Supplementary Note: Sequential substitutions in a nanobody directed at GlnR

The target is the bacterial HTH-type transcriptional regulator GlnR.

Target sequence: MSLSKITAHMVKIDPDMPLYSIGVVEDILGIPQRILRTYEEKGVIRPSRSDTNRRLYSQTDLSKIQYVHYLTHIKKVNLSGVKEIFDLLGKIPAEAREIILAESEQEIQALSEEKKKILHEGAEDIEKEILTK

Starting nanobody, numbered sequentially along the chain: QVQLQESGGGLVQAGGSLRLSCAASRSLSINTTMNWYRQPPGMQRELVATIIVDNIANYADSVKGRFTISRDRARNTVYLQMNSLKPEDTGVYYCNADRTWPFGPDTYEYWGQGTQVTVSS

This is the structural model for those sequences.
Amino acid sequence: MSLSKITAHMVKIDPDMPLYSIGVVEDILGIPQRILRTYEEKGVIRPSRSDTNRRLYSQTDLSKIQYVHYLTHIKKVNLSGVKEIFDLLGKIPAEAREIILAESEQEIQALSEEKKKILHEGAEDIEKEILTK
Amino acid sequence: QVQLQESGGGLVQAGGSLRLSCAASRSLSINTTMNWYRQPPGMQRELVATIIVDNIANYADSVKGRFTISRDRARNTVYLQMNSLKPEDTGVYYCNADRTWPFGPDTYEYWGQGTQVTVSS
Repeated sequence: MSLSKITAHMVKIDPDMPLYSIGVVEDILGIPQRILRTYEEKGVIRPSRSDTNRRLYSQTDLSKIQYVHYLTHIKKVNLSGVKEIFDLLGKIPAEAREIILAESEQEIQALSEEKKKILHEGAEDIEKEILTK
Repeated sequence: QVQLQESGGGLVQAGGSLRLSCAASRSLSINTTMNWYRQPPGMQRELVATIIVDNIANYADSVKGRFTISRDRARNTVYLQMNSLKPEDTGVYYCNADRTWPFGPDTYEYWGQGTQVTVSS
């Protein structure tokens, strides 16, 4: 192992390191904690647990959550469809996957704060259909 | 594709300061880690600073307390504020972005062309 690889490892932040509590994730992404818990309950997102059994999310988890939420709440894909989309995405080249992710992020950034709020308010019946099927 | 462009390098006296900038050609996603590397003359490139979402940052021991990495998402720009510069800080400074595909081990890296920093005694 070269010295430069050892030095880089000591400085770099592992993208899978559990860092963020569920409340911080909600603040960063604007996604209610009830939805975050549902993603875990349905096996789409699997956060780590702290010594006190609190959920801790990584940088990779944030990226996963943002894309899952885009599919469920903007594209109206149920969780079964989300899993199928992930299987298909695993079969295409990495550059194509990056373009797809970047497009979803552009759509999210284009949403006004009012539209982001509407995605979650008064939509319980629609969410039950999307998040349970 | 993302293109990274560094600026702000130059010649500076020991004890002085410089601020490096790294402009990205498009908005960078939440899963992007931004890094500064440097390559001293005749030596291997080394990681100097890293920053992820929520301004969580880490630094090489040799620059802790003197260098600060920061990120302006609105401008798609990452900065390296370098204070109390030493001749040992001389080198080419490279901006680097790491992107991780959220559902697999794949990574994708982007590198800038580098900007020269020279610290005279």

No assay stands behind this note; all structures, and all effects on binding, are computed by a model.

1. Change: Ile30Pro + Val53Phe. Predicted effect on the binder's hold on the target: looser. Ile30, in CDR1, rests against target Ser63 in the working design; Pro30 makes only slight contact, with Gln66. Val53, in CDR2, lies against target Tyr20 and Leu62 and forms a backbone hydrogen bond to Tyr20. Phe53 keeps Leu62 and adds Ile28 and Leu29, but loses Tyr20 altogether. Nearby, Thr50 and Ile52 both lose target Ile13. The larger ring may fit this site less well than valine, though the pair does not show which mutation costs more. Neither is carried forward.

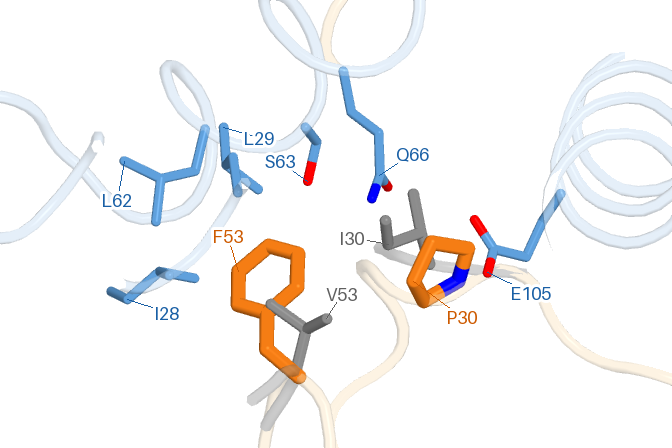
Close-up of Ile30Pro and Val53Phe, old side chains gray, new ones orange and target residues blue, including Ile28, Leu29, Leu62 and Ser63; the old binder is laid onto the new pose. These views use one predicted model apiece and draw its polar contacts as dashes; the text follows the consensus of the predictions, so the two can differ.

2. Bearing the Trp101Tyr + Tyr108Phe substitutions, the binder is predicted to bind the target with about the same strength. Both positions are in CDR3. Trp101 lies against target Leu89, Arg97 and Leu101; Tyr101 gives up Leu89 but keeps the other two, and adds contact and a hydrogen bond with Glu98. Residue 108 moves from Glu98 as tyrosine to Glu95 as phenylalanine. Both replacements remain aromatic, which may be why little changes. The working design stays as it was.

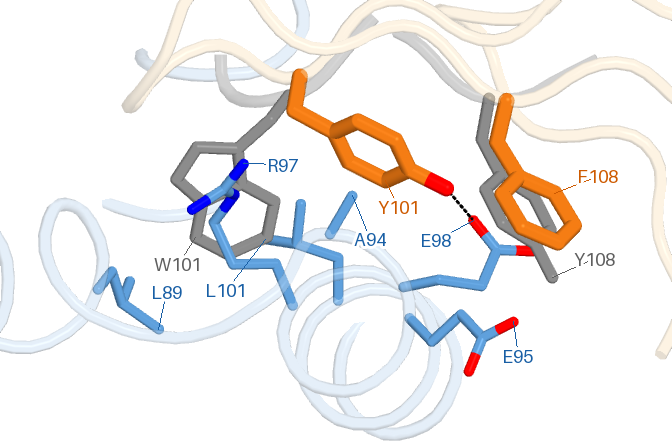
Close-up of Trp101Tyr and Tyr108Phe, with target residues Leu89, Glu95, Arg97, Glu98 and Leu101.

3. Ser29Leu + Asn31Gly in the binder: predicted to strengthen binding to the target. Both mutations are in CDR1. Ser29 only grazes target Glu105, whereas Leu29 lies against both Leu101 and Glu105. Asn31 touches Ser63 and has a backbone hydrogen bond to Gln59; Gly31 keeps that bond and adds another from its backbone to Ser63. Ile30 also gains contact with target Leu29. The larger hydrophobic side chain at 29 plausibly helps, but the two mutations are not separated. Both are carried forward.

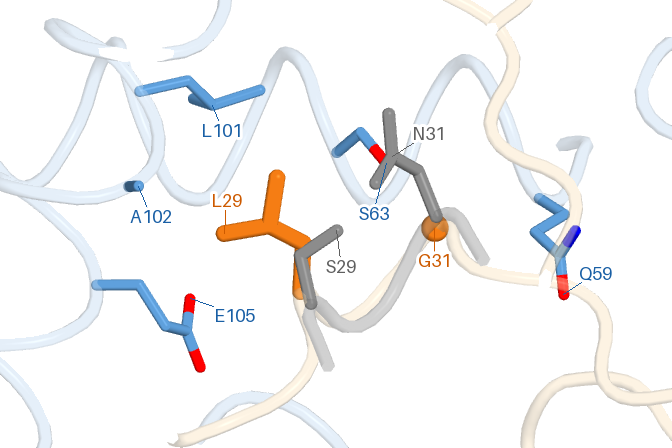
Close-up of Ser29Leu and Asn31Gly, with target residues Gln59, Ser63, Leu101, Ala102 and Glu105.

4. Substitution set Gly31Asn + Arg99Val; predicted standing against the working design: it underperforms by a wide margin. The first mutation restores the original CDR1 residue, but Asn31 now makes only slight contact with target Ile28 and Gln66, and both backbone hydrogen bonds of Gly31 are gone. In CDR3, Arg99 has a salt bridge with target Glu98; uncharged Val99 cannot form one and merely comes near Gln59. Arg26 picks up a salt bridge with Glu98, evidently without making good the loss. The lost polar contacts may contribute, but their shares are unknown. Gly31 and Arg99 stay.

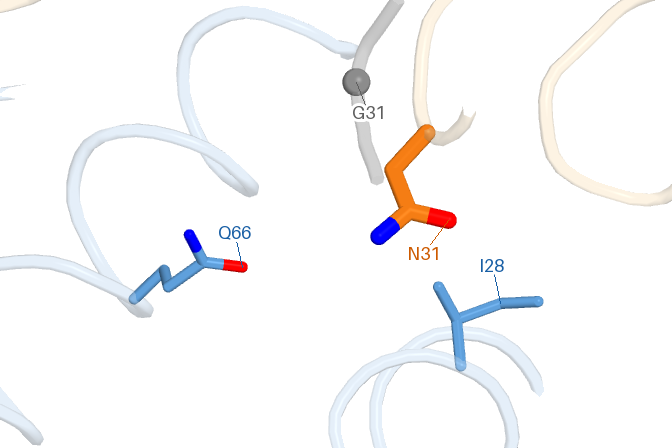
Close-up of Gly31Asn, with target residues Ile28 and Gln66; the old binder is laid onto the new pose.

5. If Tyr108Phe is made, the binder is expected to bind the target about equally well. In the working design, Tyr108 of CDR3 lies against target Ala94 and Glu98, and its side chain forms a hydrogen bond to the backbone of Ala94. Phe108 lacks the hydroxyl group and loses that bond, but keeps contact with both residues. The retained aromatic ring probably supplies most of what this position offers. Tyr108 remains in the working design.

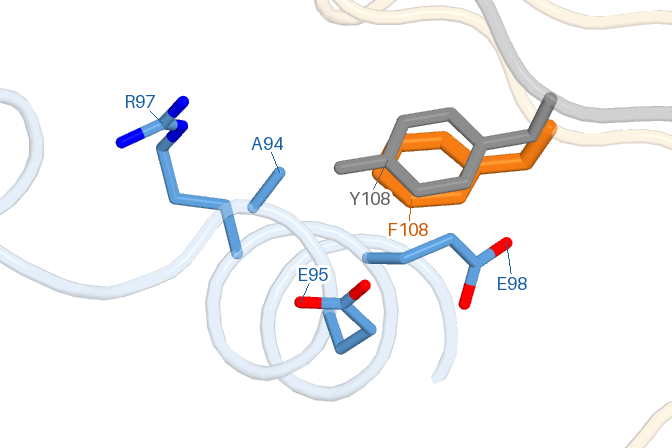
Close-up of Tyr108Phe, with target residues Ala94, Glu95, Arg97 and Glu98.

6. Change: Ser27Gly. Predicted effect on the binder's hold on the target: neither clearly tighter nor looser. Ser27, in CDR1, makes slight contact with target Glu105 and Gln109; Gly27 keeps only the brush with Gln109. Elsewhere, Arg26 reaches Gln106 and Gln44 gains a hydrogen bond to Ser4, while Gly31 loses its backbone bond to Ser63 and Tyr37 its hydrogen bond to Lys12. With so little contact from the serine, removing its small side chain may simply cost little. Ser27 is kept.

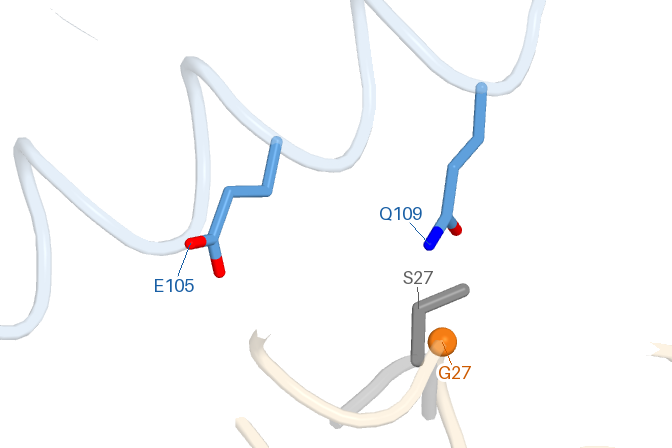
Close-up of Ser27Gly, with target residues Glu105 and Gln109.

7. Bearing the Ser27Gly + Leu29Phe substitutions, the binder is predicted to bind the target with roughly unchanged strength. Gly27 touches Glu105 and Gln109 as lightly as Ser27 does. Phe29, also in CDR1, retains the leucine's contacts with target Leu101 and Glu105, extends to Ser63, Gln66, Tyr67 and Ile108, and gains a backbone hydrogen bond to Glu105. In CDR2, however, Thr50 loses Ile13, and Asn58 loses both Ile13 and a hydrogen bond to the backbone of Val11. The wider reach of the bulky ring may be offset by these losses. Ser27 and Leu29 are retained.

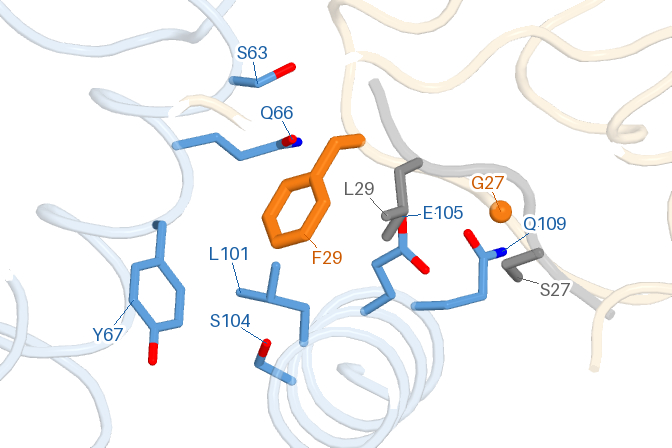
Close-up of Ser27Gly and Leu29Phe, with target residues Ser63, Gln66, Tyr67, Leu101, Glu105 and Gln109.

8. Asn35Gln + Ala57Ile in the binder: predicted to weaken binding to the target severely. Residue 35, in CDR1, has only slight contact with target Lys12 both before and after. Ala57, in CDR2, just reaches Ile13, while Ile57 has no lasting contact. Tyr37 loses its hydrogen bond to Lys12, Thr50 loses Met10, and Val53 loses a backbone bond to Gln59. Both new side chains are larger and might disturb their surroundings, but the direct contacts do not explain so large a drop. Neither mutation is kept.

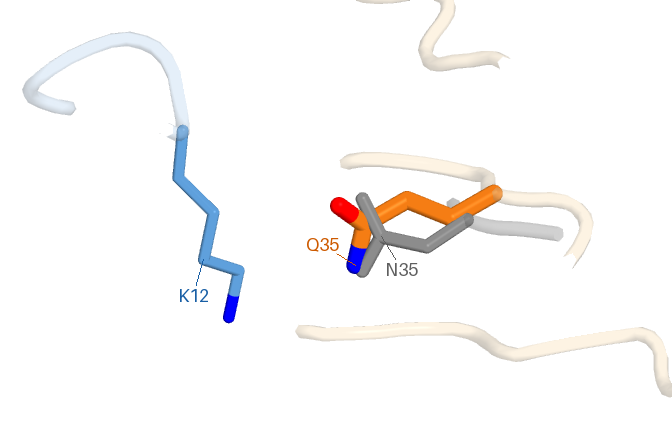
Close-up of Asn35Gln, with target residue Lys12.

9. Substitution set Ala57Thr + Tyr108Phe; predicted standing against the working design: it roughly matches it. Ala57 has only a slight contact with target Ile13, and Thr57 has none that lasts. Phe108 again loses the hydrogen bond to the backbone of Ala94 while holding its place against Ala94 and Glu98. Neither position seems to depend on what is removed: a marginal touch in CDR2 and a single hydroxyl group in CDR3. Ala57 and Tyr108 stay in place.

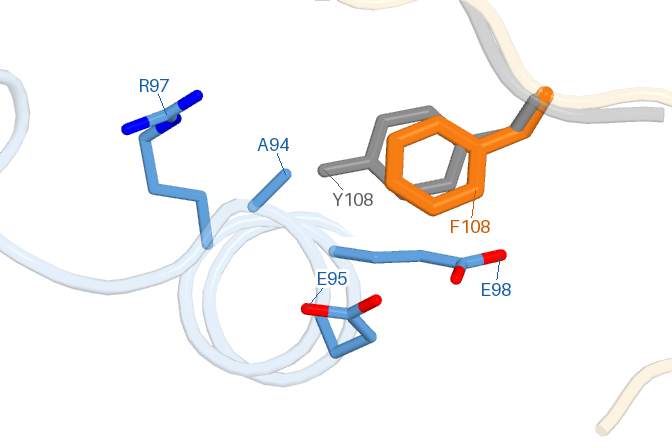
Close-up of Tyr108Phe, with target residues Ala94, Glu95, Arg97 and Glu98.

10. If Ile30Glu + Ile52Thr is made, the binder is expected to bind the target far worse. In the working design, Ile30 of CDR1 nestles among target Ile28, Leu29, Leu62, Ser63 and Gln66, and Ile52 of CDR2 lies against Ile13 and Gln59. With the pair in place, the model finds no trustworthy arrangement of the complex, so no new contacts can be read. Placing a charged and a polar side chain where two hydrophobic ones sit is a plausible cause, though the shares are unresolved. Both isoleucines remain.

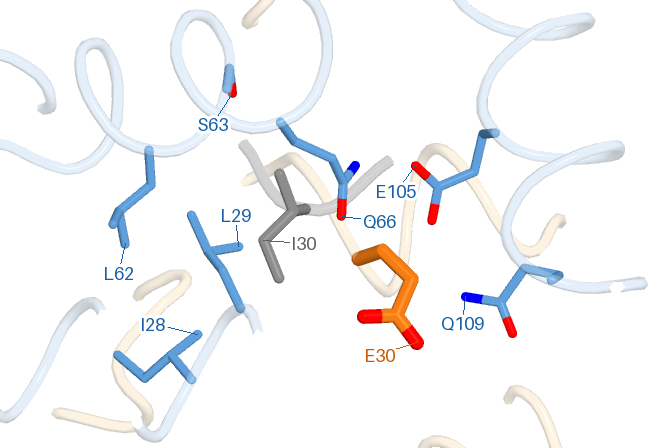
Close-up of Ile30Glu, with target residues Ile28, Leu29, Leu62, Ser63 and Gln66; the variant is laid onto the earlier design's pose.

11. Change: Ile52Ala. Predicted effect on the binder's hold on the target: much looser. This single mutation trims the CDR2 side chain that lies against target Ile13 and Gln59. Once more the complex cannot be placed reliably, so Ala52 has no contacts to describe. Alanine is still nonpolar but much smaller, which suggests that the bulk of isoleucine matters here, not merely its lack of polarity. Ile52 is retained.

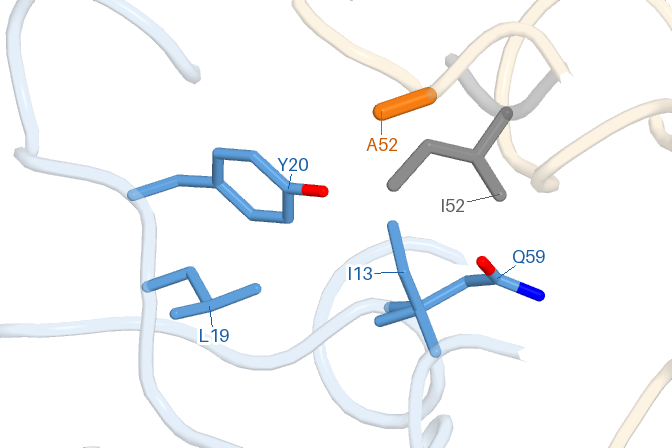
Close-up of Ile52Ala, with target residues Ile13, Leu19, Tyr20 and Gln59.

12. Bearing the Thr100Arg substitution, the binder is predicted to bind the target more strongly. Thr100, in CDR3, only skims target Pro15 and Thr60; Arg100 forms a salt bridge with Asp16. In the framework, Gln44 gains a hydrogen bond to Ser4, and Leu47 exchanges Met10 for Ala8 and Val11. Tyr37 loses its hydrogen bond to Lys12, and Thr50 its contact with Met10. The new pairing of opposite charges is the likeliest reason for the gain. Arg100 joins the working design.

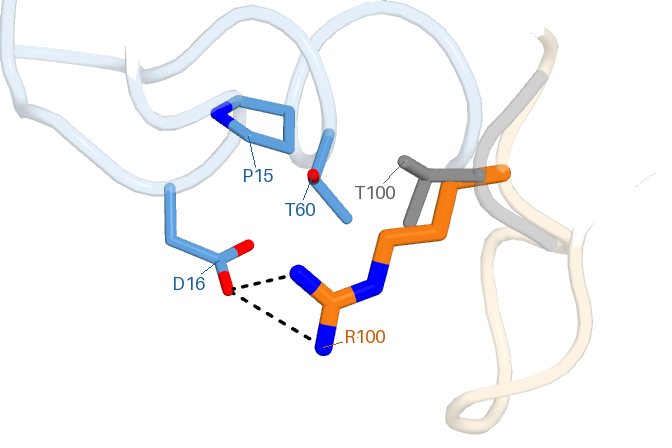
Close-up of Thr100Arg, with target residues Pro15, Asp16 and Thr60.

13. Asp54Gly + Arg99Gly in the binder: predicted to strengthen binding to the target. Asp54, in CDR2, sits against target Ile28, and Gly54 leaves only a slight touch. Arg99, in CDR3, lies against Leu101 and forms a salt bridge with Glu105; Gly99 gives up both and just meets Pro15. The binder also shifts on the target, bringing Ser27 against Glu105, Leu29 against Ser63 and Tyr37 against Lys12. Removing a charged aspartate from beside a hydrophobic isoleucine may help, but the direct contacts alone do not account for the gain, nor is it clear which glycine matters more. Both are carried forward.

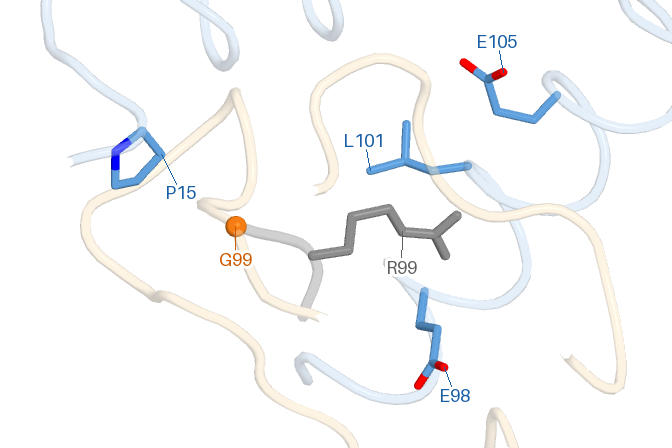
Close-up of Arg99Gly, with target residues Pro15, Glu98, Leu101 and Glu105.

14. Substitution set Asn58Thr; predicted standing against the working design: about level with it. Asn58, in CDR2, makes only a slight contact with target Met10, and Thr58 does the same. The one notable loss is at neighboring Thr50, which no longer rests against Met10. Exchanging one modest polar side chain for another at so lightly used a position probably leaves little to gain or lose. Asn58 is kept.

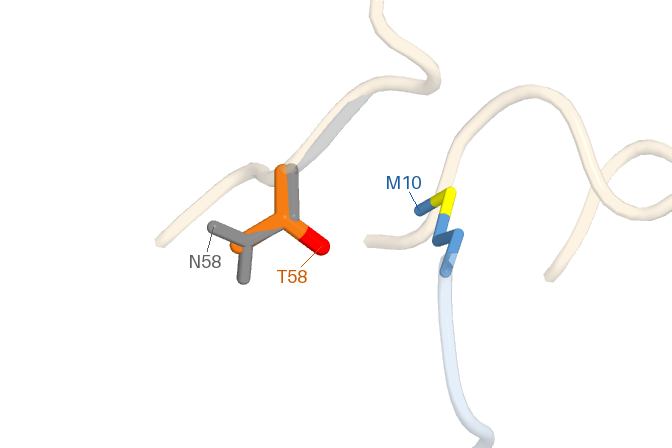
Close-up of Asn58Thr, with target residue Met10.

15. If Trp101Ile + Tyr108Phe is made, the binder is expected to bind the target about equally well. Trp101 now lies against target Glu98 and Leu101; Ile101 keeps Glu98, loses Leu101, and gains Ala94 and Arg97. Tyr108 has no lasting target contact in this pose, while Phe108 meets Glu98. Pro102 gains a backbone hydrogen bond to Arg97, and Leu29 loses Ser63. A smaller hydrophobic residue at 101 seems able to find replacement contacts. Trp101 and Tyr108 stay.

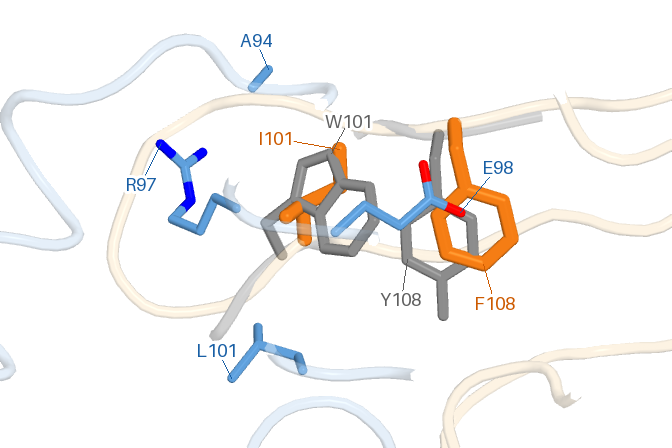
Close-up of Trp101Ile and Tyr108Phe, with target residues Ala94, Arg97, Glu98 and Leu101.

16. Change: Trp101Ile + Glu109Asp. Predicted effect on the binder's hold on the target: little different, neither tighter nor looser. Ile101 makes the same exchange as in the previous variant, losing Leu101 and gaining Ala94 and Arg97. At the end of CDR3, Glu109 has a salt bridge with target Lys12, and Asp109 preserves it. Ser27 loses its contact with Glu105 and its hydrogen bond to Gln109, while Leu29 trades Ser63 for Ala102. Keeping the negative charge at 109 probably helps limit the effect. Neither mutation is adopted.

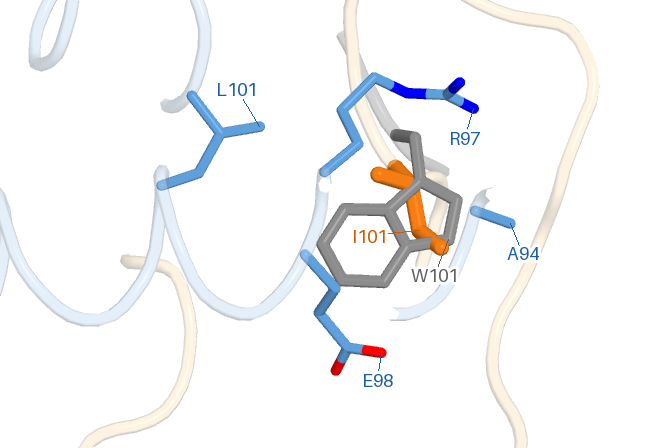
Close-up of Trp101Ile, with target residues Ala94, Arg97, Glu98 and Leu101.

The best design is therefore the one reached with variant 13. It carries Ser29Leu, Asn31Gly, Asp54Gly, Arg99Gly and Thr100Arg, and is predicted to bind far more strongly than the starting nanobody.

Final nanobody: QVQLQESGGGLVQAGGSLRLSCAASRSLLIGTTMNWYRQPPGMQRELVATIIVGNIANYADSVKGRFTISRDRARNTVYLQMNSLKPEDTGVYYCNADGRWPFGPDTYEYWGQGTQVTVSS

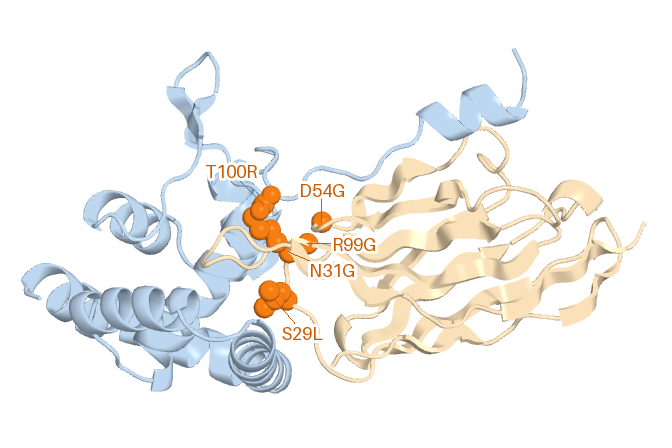
The whole final complex, target pale blue and binder pale orange, with the side chains that differ from the start shown as orange spheres.

What this target wants from a binder, as far as the predictions go, is a hydrophobic center framed by matched charges. The clearest requirement is isoleucine at 52, against target Ile13 and Gln59: alanine alone is heavily penalized, and threonine fails as part of a pair. Ile30 and Val53 also line hydrophobic ground around Ile28, Leu62 and Tyr20. Proline or glutamate at 30 and phenylalanine at 53 appear only in losing pairs, so caution is advised there rather than a firm rule.

In CDR1, the predictions favor a large hydrophobic residue at 29, where leucine and phenylalanine both serve, together with glycine at 31, whose backbone can bond to the target. The separate value of each remains uncertain.

Charge should complement the target. Arginine at 100 suits Asp16, and an acid at 109 suits Lys12, with aspartate apparently as good as glutamate. In the final model, Asp98 also pairs with Lys12, Asp106 with Arg97, and Arg26 with Glu98; these three are untested but sensible to preserve. Not every salt bridge is worth keeping, however: Arg99 gives way to glycine in an improved pair, although valine there belongs to a much weaker one.

Positions 27, 58 and 108 tolerate the modest changes tried, and 101 accepts tyrosine or isoleucine in pairs. What to avoid most is shrinking residue 52 or making it polar. Enlarging 35 and 57 together also looks risky, while threonine at 57 appears harmless.